User: The target is glucosamine 6-phosphate N-acetyltransferase from Chlamydomonadales, possibly just one domain of it, and the binder is a 94-residue minibinder.

Target sequence: MEYAIRLLDTSDYEKGYLKLLSQLTTVGDISEETFKARVEEMRSMKSYFIHVIEDTEKEKIIGTASLIIELKFIHGCSKIGHIEDVVVDSTYRGLKLGQKLIDSLVERSRAEGCYKTILDCAESNSGFYEKCGFKKKEIQMVQYHD

Starting binder: DYPELGYQNVTFNISEDYSVSVYVDIFKRRGRYMSDIVVILKNRRTGRFKLLEEQETSKDIVIINADGARITIRREKSRASVEVEDQGRTFRRR

The predicted pose of the binder on its target:
């Protein structure tokens, strides 16, 4: 069995990318046209790096995580990486795909010149991210706008 | 499941084109130390990767020969060390 980690492509709509995301949270019905438009919007911003894992034999997307580059004035106009939307297909256990995904984004964050990479997670997931080299630091604060 | 007692996760860039990642998770089952081992080969240029080994074992020394590399994993209680030998070169993590 062989896999590949790479950037998201618009053809991944047909490889079950949005179905995979639905294992994380509500996605809704997104047309191929809407999907492609959002991908092009993200590309134009040049701050989004969405990695996917493809099962190359099945041509199926089985993992994804997003890296967003945040520009700052602090630390001499520095950059940081922010990881979001991490999901691995629940039927693909025992392959360390989650760790591979996170490692790939940390590598990209460093290649983009970020001085750190951050993320938020539920307490139950902290052990996983600690194995990826993250340390607990701060608490997420959220305000919903409804 | 049994609580995790320790781990060793390491990636060696064994050449310009390849890396080997070794993941060892250590736990106890009925008083015996157990290791859950995964070994992955990745092509650094293409991002393609494959599983070289996946096993759960009570052995304290595991030797894996794959794709011309020799991977040695030594567990001492809740700690593990990893050695990879490839093309006459040796890579180690304690």
């Amino acid at each position: 069995m062989e896999y590949a980690i790479r950037l998201l492509d618009t053809s991944d709509y047909e490889k079950g990318y949005l179905k995979l995301l639905s294992q994380l949270t509500t996605v809704g019905d997104i047309s191929e046209e809407t999907f492609k438009a959002r991908v092009e919007e993200m590309r134009s911003m040049k701050s989004y790096f969405i990695h996917v894992i493809e099962d190359t034999e099945k041509e199926k997307i089985i993992g994804t995580a997003s890296l967003i580059i945040e520009l700052k004035f602090i630390h001499g106009c520095s950059k940081i990486g922010h990881i979001e939307d991490v999901v691995v297909d629940s039927t693909y256990r025992g392959l360390k795909l989650g760790q591979k995904l996170i490692d790939s984004l940390v590598e990209r964050s460093r290649a983009e010149g970020c001085y750190k990479t951050i993320l938020d997670c539920a307490e139950s997931n902290s052990g996983f991210y600690e194995k990826c080299g993250f340390k607990k630091k701060e608490i997420q604060m959220v305000q919903y706008h409804d | 499941d049994y609580p995790e007692l320790g781990y060793q996760n390491v990636t060696f860039n064994i050449s310009e084109d390849y890396s080997v990642s070794v993941y060892v998770d250590i736990f106890k089952r009925r008083g015996r130390y157990m290791s859950d081992i995964v070994v992955i080969l990745k092509n650094r240029r293409t991002g393609r990767f494959k599983l070289l080994e996946e096993q759960e074992t009570s052995k304290d020394i595991v030797i894996i020969n794959a794709d011309g590399a020799r991977i040695t994993i030594r567990r001492e209680k809740s700690r593990a060390s990893v050695e990879v030998e490839d093309q006459g070169r040796t890579f180690r993590r304690r």

Where on the target is the site?

Expert: It includes the target's N-terminal strand from E2 to I5, nearby I53 and T56, the loop from G94 to K96, and helical residues such as L97, Q99, K100, D103 and K131. Every structure and outcome discussed here is computed, not measured.

User: What does R to E at position 48 of the binder do?

Expert: R48, on strand 4, lies against target E2 and forms a salt bridge with it. The change is predicted to be severely damaging. The mutant cannot be placed reliably, probably because an attraction to E2 becomes a repulsion.

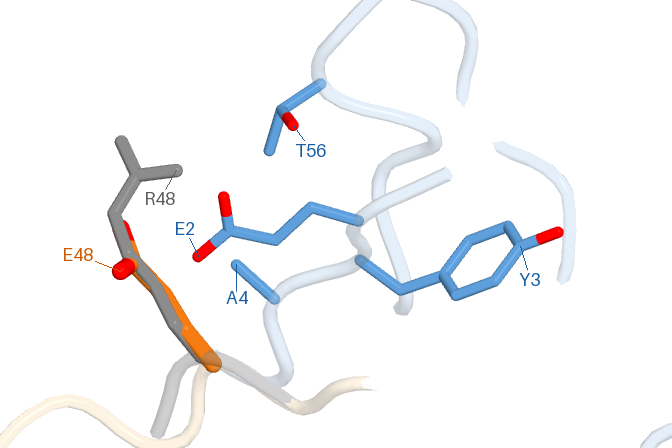
R to E at position 48, overlaid on the earlier pose, with the old side chain gray, the new one orange and target E2, Y3, A4 and T56 blue. In every panel, a dashed line is a polar contact in that particular model; the text follows the consensus of the predictions, so the two can differ.

User: And E to H at position 54?

Expert: E54, also on strand 4, only grazes target G94 and L95. The modelled interface improves greatly, making this mutant the incumbent, the best design so far and the basis for further changes. Histidine touches the same pair just as lightly, so the contacts do not explain the gain.

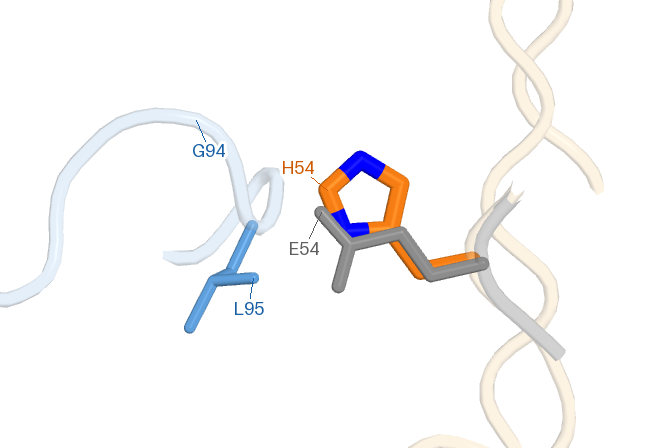
E to H at position 54, beside target G94 and L95.

User: How about K to D at position 50?

Expert: K50 of strand 4 brushes target M1 and E2. Aspartate is predicted to weaken binding sharply. It puts a negative charge near E2, and that repulsion likely outweighs a new hydrogen bond from binder R48 to target T56.

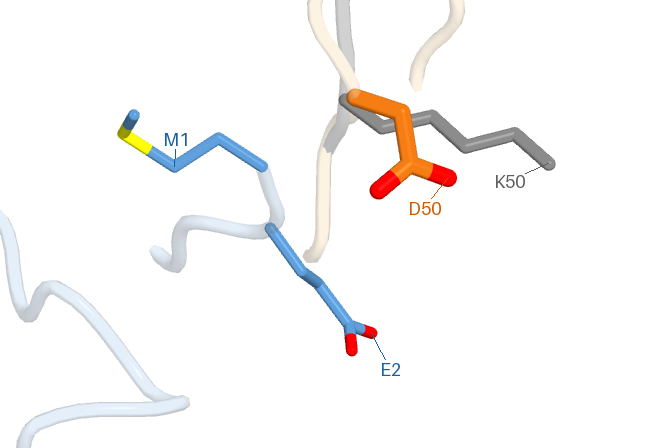
K to D at position 50, near target M1 and E2.

User: What happens with Y to P at position 7?

Expert: Y7, on strand 1, rests against target K131. The modelled interface deteriorates badly. Proline makes no lasting target contact, although binder Y23 gains a hydrogen bond to target D103. Besides removing the aromatic ring, proline may disturb the sheet, since it lacks a backbone amide hydrogen.

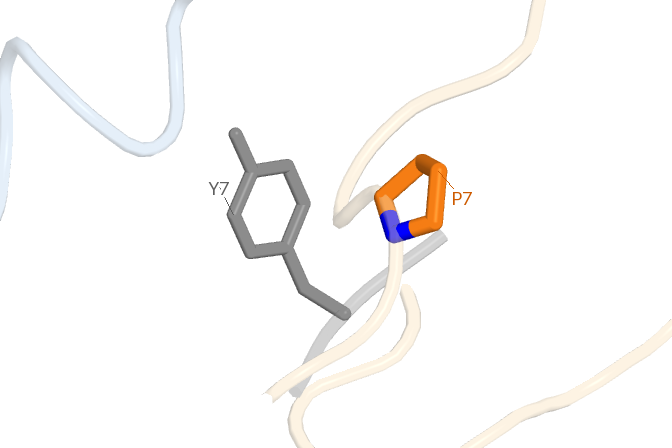
Y to P at position 7, with the old binder overlaid on the new pose.

User: And Y to K at position 23?

Expert: Y23, on strand 2, lies against target K96 and Q99. Lysine is predicted to be highly damaging, leaving no dependable binding arrangement. Lost ring packing is a likely cause, perhaps compounded by a positive charge near the target's lysines.

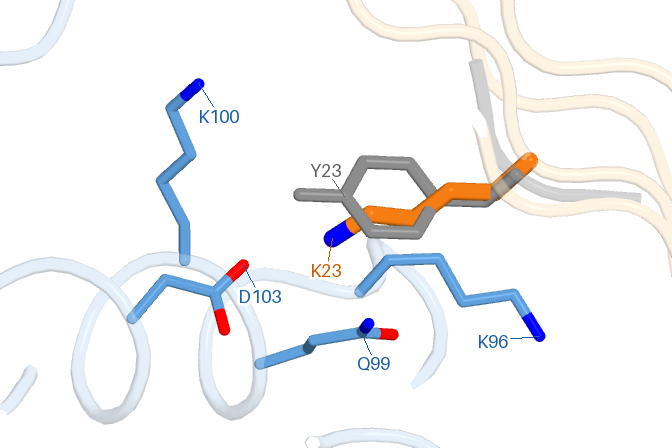
Y to K at position 23, with target K96, Q99, K100 and D103.

User: What about N to W at position 9?

Expert: In the incumbent, N9 of strand 1 hydrogen-bonds to the backbone of target K131. The change is predicted to diminish binding greatly. No trustworthy placement emerges, possibly because tryptophan is too bulky for this polar spot.

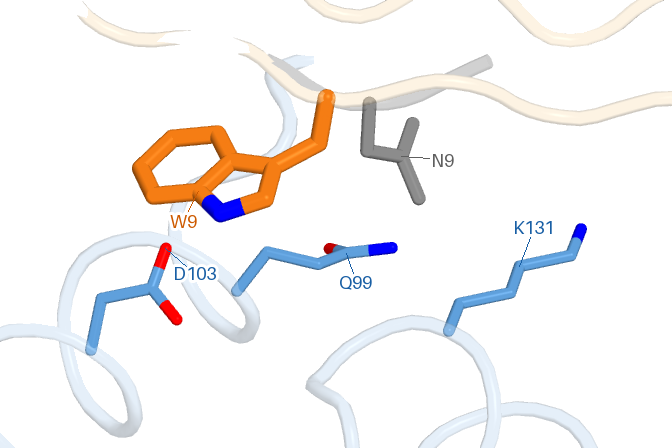
N to W at position 9, with target Q99, D103 and K131.

User: How does Y to Q at position 23 fare?

Expert: This replaces the tyrosine lying on target K96 and Q99. It is predicted to weaken binding severely, and the binder's position becomes uncertain. Glutamine is neutral, so charge alone seems unlikely to explain this position's sensitivity.

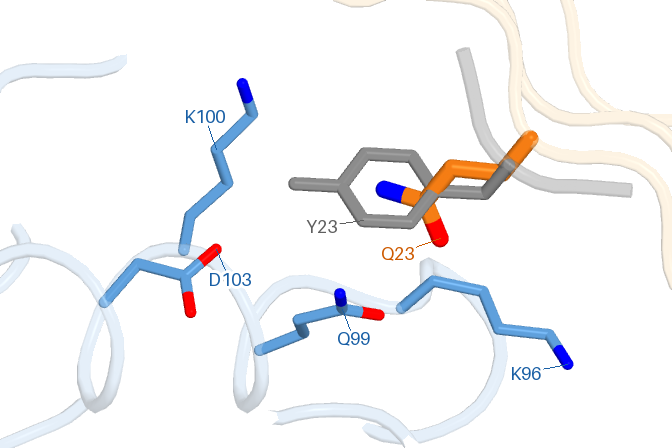
Y to Q at position 23, with target K96, Q99, K100 and D103.

User: And Y to G at position 23?

Expert: The side chain that meets target K96 and Q99 is removed altogether. That is predicted to be very damaging, again with no reliable placement. Glycine offers nothing to pack with and may also loosen the strand.

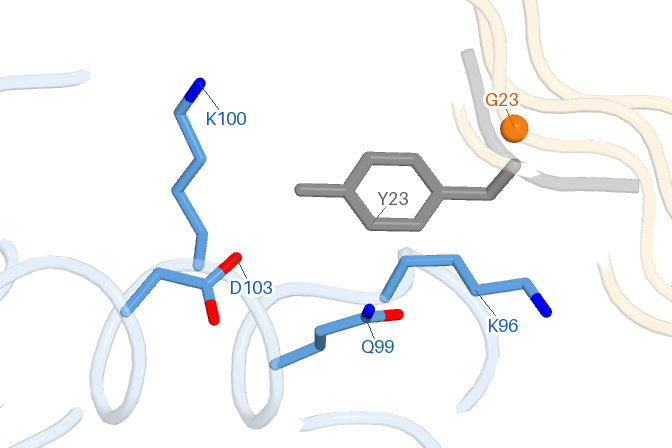
Y to G at position 23, with target K96, Q99, K100 and D103.

User: What about Y to W at position 23?

Expert: The ring against target K96 and Q99 gives way to a larger one. The modelled interface deteriorates steeply. Tryptophan still lies on both residues, so the contacts leave the drop unexplained; tyrosine's particular size or its hydroxyl may matter.

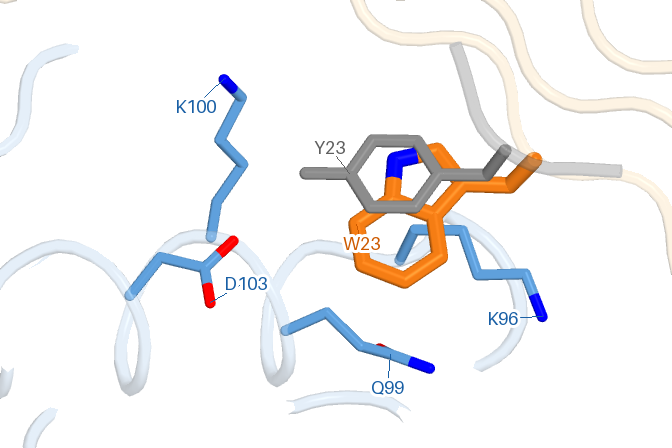
Y to W at position 23, with target K96, Q99, K100 and D103.

User: What does K to M at position 42 do?

Expert: K42, on strand 3, lightly touches target I5 and K100. The change is predicted to be advantageous, and this mutant becomes the incumbent. Methionine's contacts are equally faint, so the benefit may come from removing a positive charge near K100 while offering a nonpolar chain beside I5.

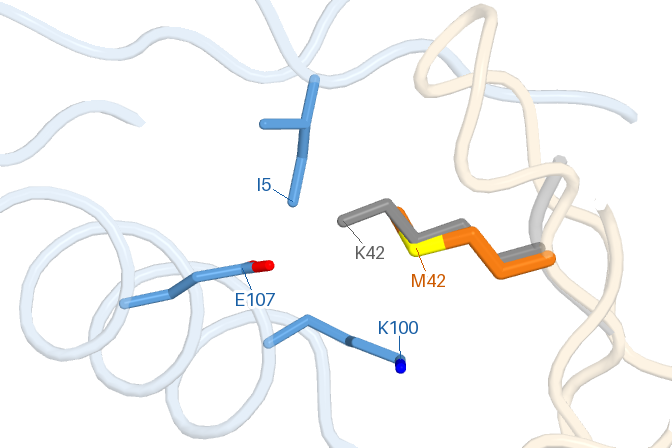
K to M at position 42, near target I5, K100 and E107.

User: And I to Q at position 40?

Expert: I40 of strand 3 presses against target K100. Glutamine is predicted to diminish binding sharply. It packs against and hydrogen-bonds to target Y3, and the surrounding contacts shift. Binder R48 and F49 reach target T56 and K100 respectively, and binder L51 gains a backbone bond to target M1. However, binder G47 loses its backbone bond to target I5, and F49 leaves target I53 and L97. Those losses probably outweigh the gains.

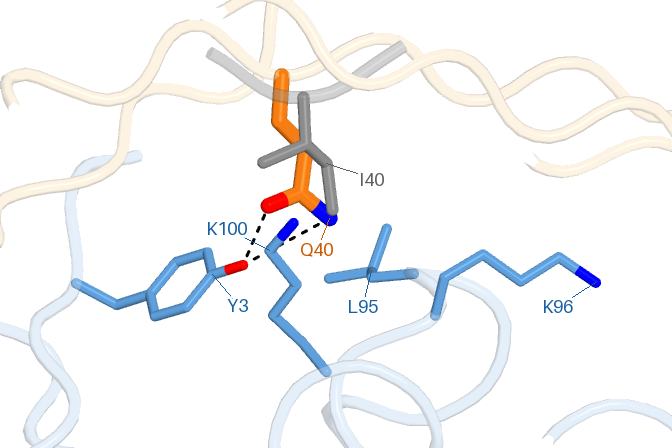
I to Q at position 40, with target Y3, L95, K96 and K100.

User: How about F to T at position 49?

Expert: F49, on strand 4, pairs backbone to backbone with target Y3 and nestles among target Y3, I5, I53 and L97. Threonine is predicted to be deeply damaging. The mutant has no convincing docked position, presumably because a small polar side chain cannot cover this hydrophobic patch.

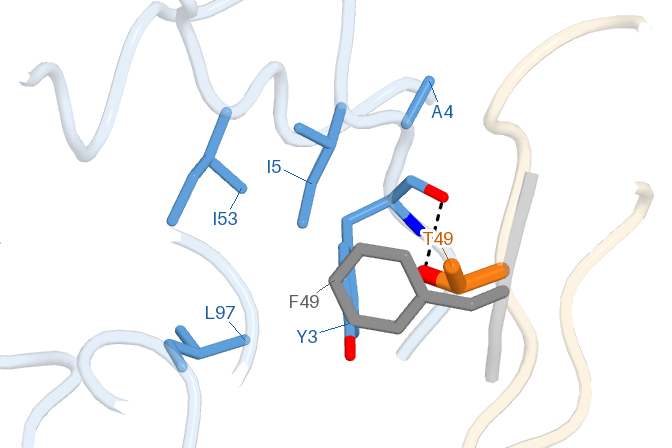
F to T at position 49, with target Y3, A4, I5, I53 and L97.

User: What happens with N to E at position 9?

Expert: In the current incumbent, N9 only skims target Q99 and K131. Glutamate is predicted to be tolerated, with no clear gain, so the incumbent stays. Binder E9 and Y7 both form hydrogen bonds to Q99, but E9 sits near the like charge of target D103, and binder L51 loses its packing against target Y3. These effects may cancel.

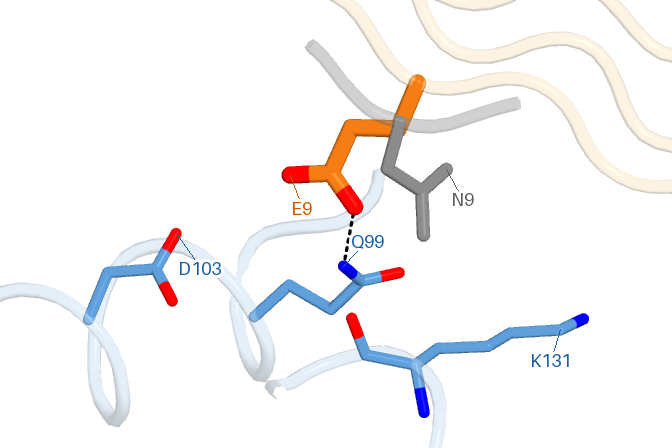
N to E at position 9, with target Q99, D103 and K131.

User: And T to E at position 11?

Expert: T11, on strand 1, has no consistent contact with the target. Predicted binding is essentially unchanged, and the change is not kept. Glutamate forms a salt bridge with target K100, perhaps offset by binder L51 losing its packing against target Y3 and L95.

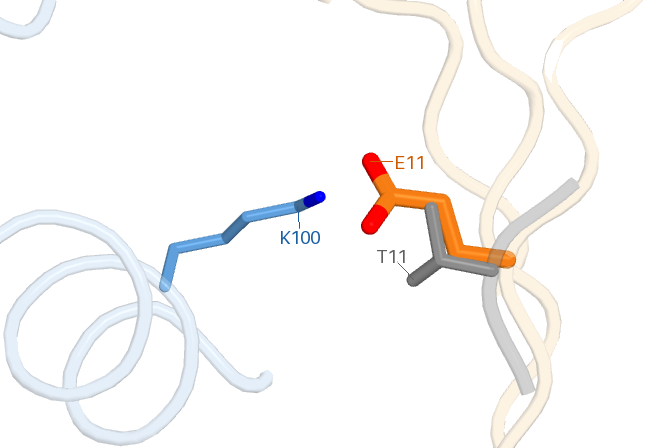
T to E at position 11, beside target K100.

User: What about G to W at position 47?

Expert: G47 of strand 4 shares a backbone hydrogen bond with target I5. The modelled interface deteriorates. Tryptophan keeps that bond and adds packing against target I5 and H51, while target L95 trades contact with binder H54 for binder V38. The contacts give no clear cause, though the backbone here may favor glycine's flexibility.

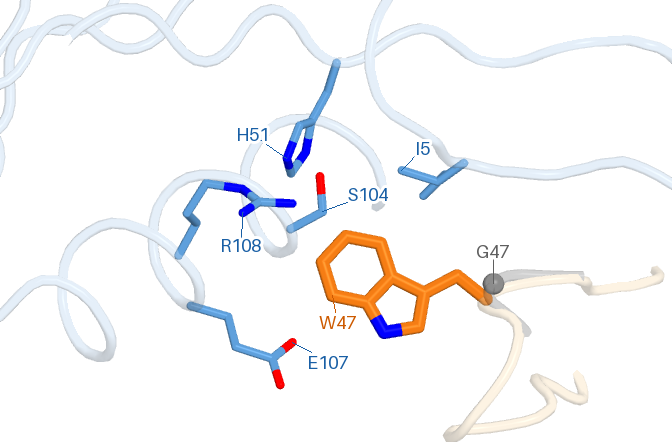
G to W at position 47, with target I5, H51, S104, E107 and R108.

User: How does L to E at position 51 fare?

Expert: L51, on strand 4, sits against target Y3 and L95. The change is predicted to weaken binding. Glutamate merely grazes L95, and binder H54 loses its packing there, though binder R48 settles against target E2. A carboxylate is probably a poor match for these hydrophobic neighbors.

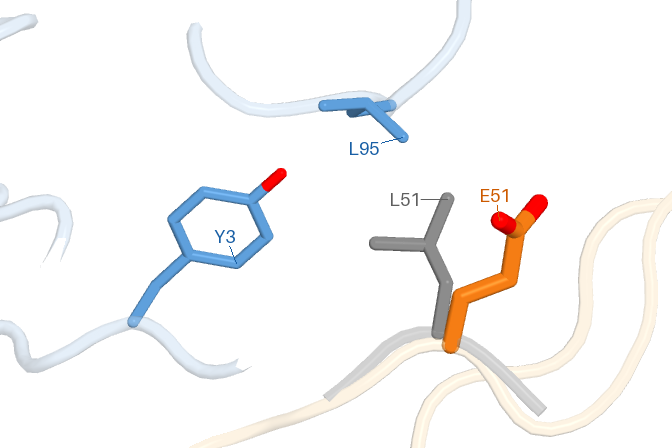
L to E at position 51, beside target Y3 and L95.

User: And I to Y at position 40?

Expert: The incumbent's I40 leans on target K100. Tyrosine is predicted to strengthen binding, and the mutant takes over as incumbent. It retains K100, reaches target Y3 and L95, and hydrogen-bonds to the L95 backbone. Unlike glutamine, it seems to span this surface without unseating binder F49.

Elsewhere, binder E4 and N9 gain contacts with target K131, and binder Y23 with K100. Binder S21 loses its hydrogen bond to K100, and binder L51 its packing against Y3 and L95.

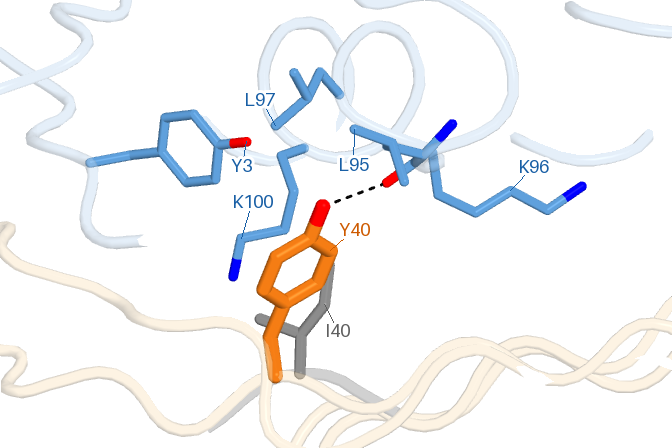
I to Y at position 40, with target Y3, L95, K96, L97 and K100.

User: With Y40 in the binder, what does Y to W at position 23 do?

Expert: Y23 now lies against target K96, Q99 and K100. Tryptophan is predicted to diminish binding here too. It touches the same residues, so the cause is unclear, though a poorer fit of the larger ring is plausible.

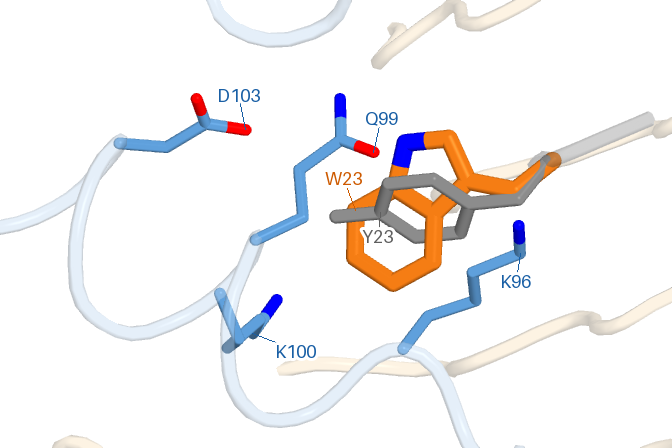
Y to W at position 23, with target K96, Q99, K100 and D103.

User: Which design ranks highest, and what does this target want from a binder?

Expert: The best design combines E to H at position 54, K to M at position 42 and I to Y at position 40. It is predicted to bind far better than the start, with a confidently modelled interface.

Final binder: DYPELGYQNVTFNISEDYSVSVYVDIFKRRGRYMSDIVVYLMNRRTGRFKLLEHQETSKDIVIINADGARITIRREKSRASVEVEDQGRTFRRR

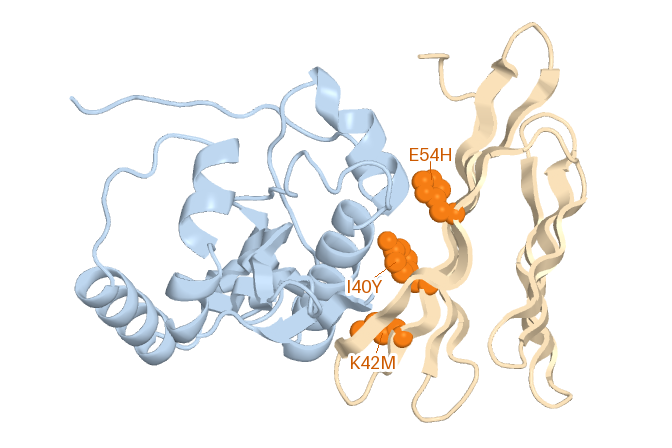
The final complex, with the target pale blue, the binder pale orange and side chains that differ from the start as orange spheres.

The predictions favor a binder strand that pairs with the target's N-terminus, through backbone bonds from binder G47, F49 and L51 to target I5, Y3 and M1 respectively. Phenylalanine at 49 covers the target's hydrophobic patch around I5, I53 and L97, while glycine is preferred at 47, leucine at 51 and histidine at 54, beside target L95.

Across the binder's sheet, they favor tyrosines: Y40 spanning target Y3, L95 and K100, Y23 against target K96, Q99 and K100, and Y7 against target K131. The preferred charges complement the target's, with positive side chains at binder 48 and 50 near target E2, and neutral methionine at 42 near target K100. Binder E4 and D25 form salt bridges with target lysines, although no mutant tests them.

The predictions argue against acidic residues at binder 48, 50 and 51, proline at 7, glutamine at 40, threonine at 49, tryptophan at 9 or 47, and every tested replacement for Y23. An extra salt bridge or more packing does not by itself boost predicted binding, so each new contact should be weighed against those lost elsewhere.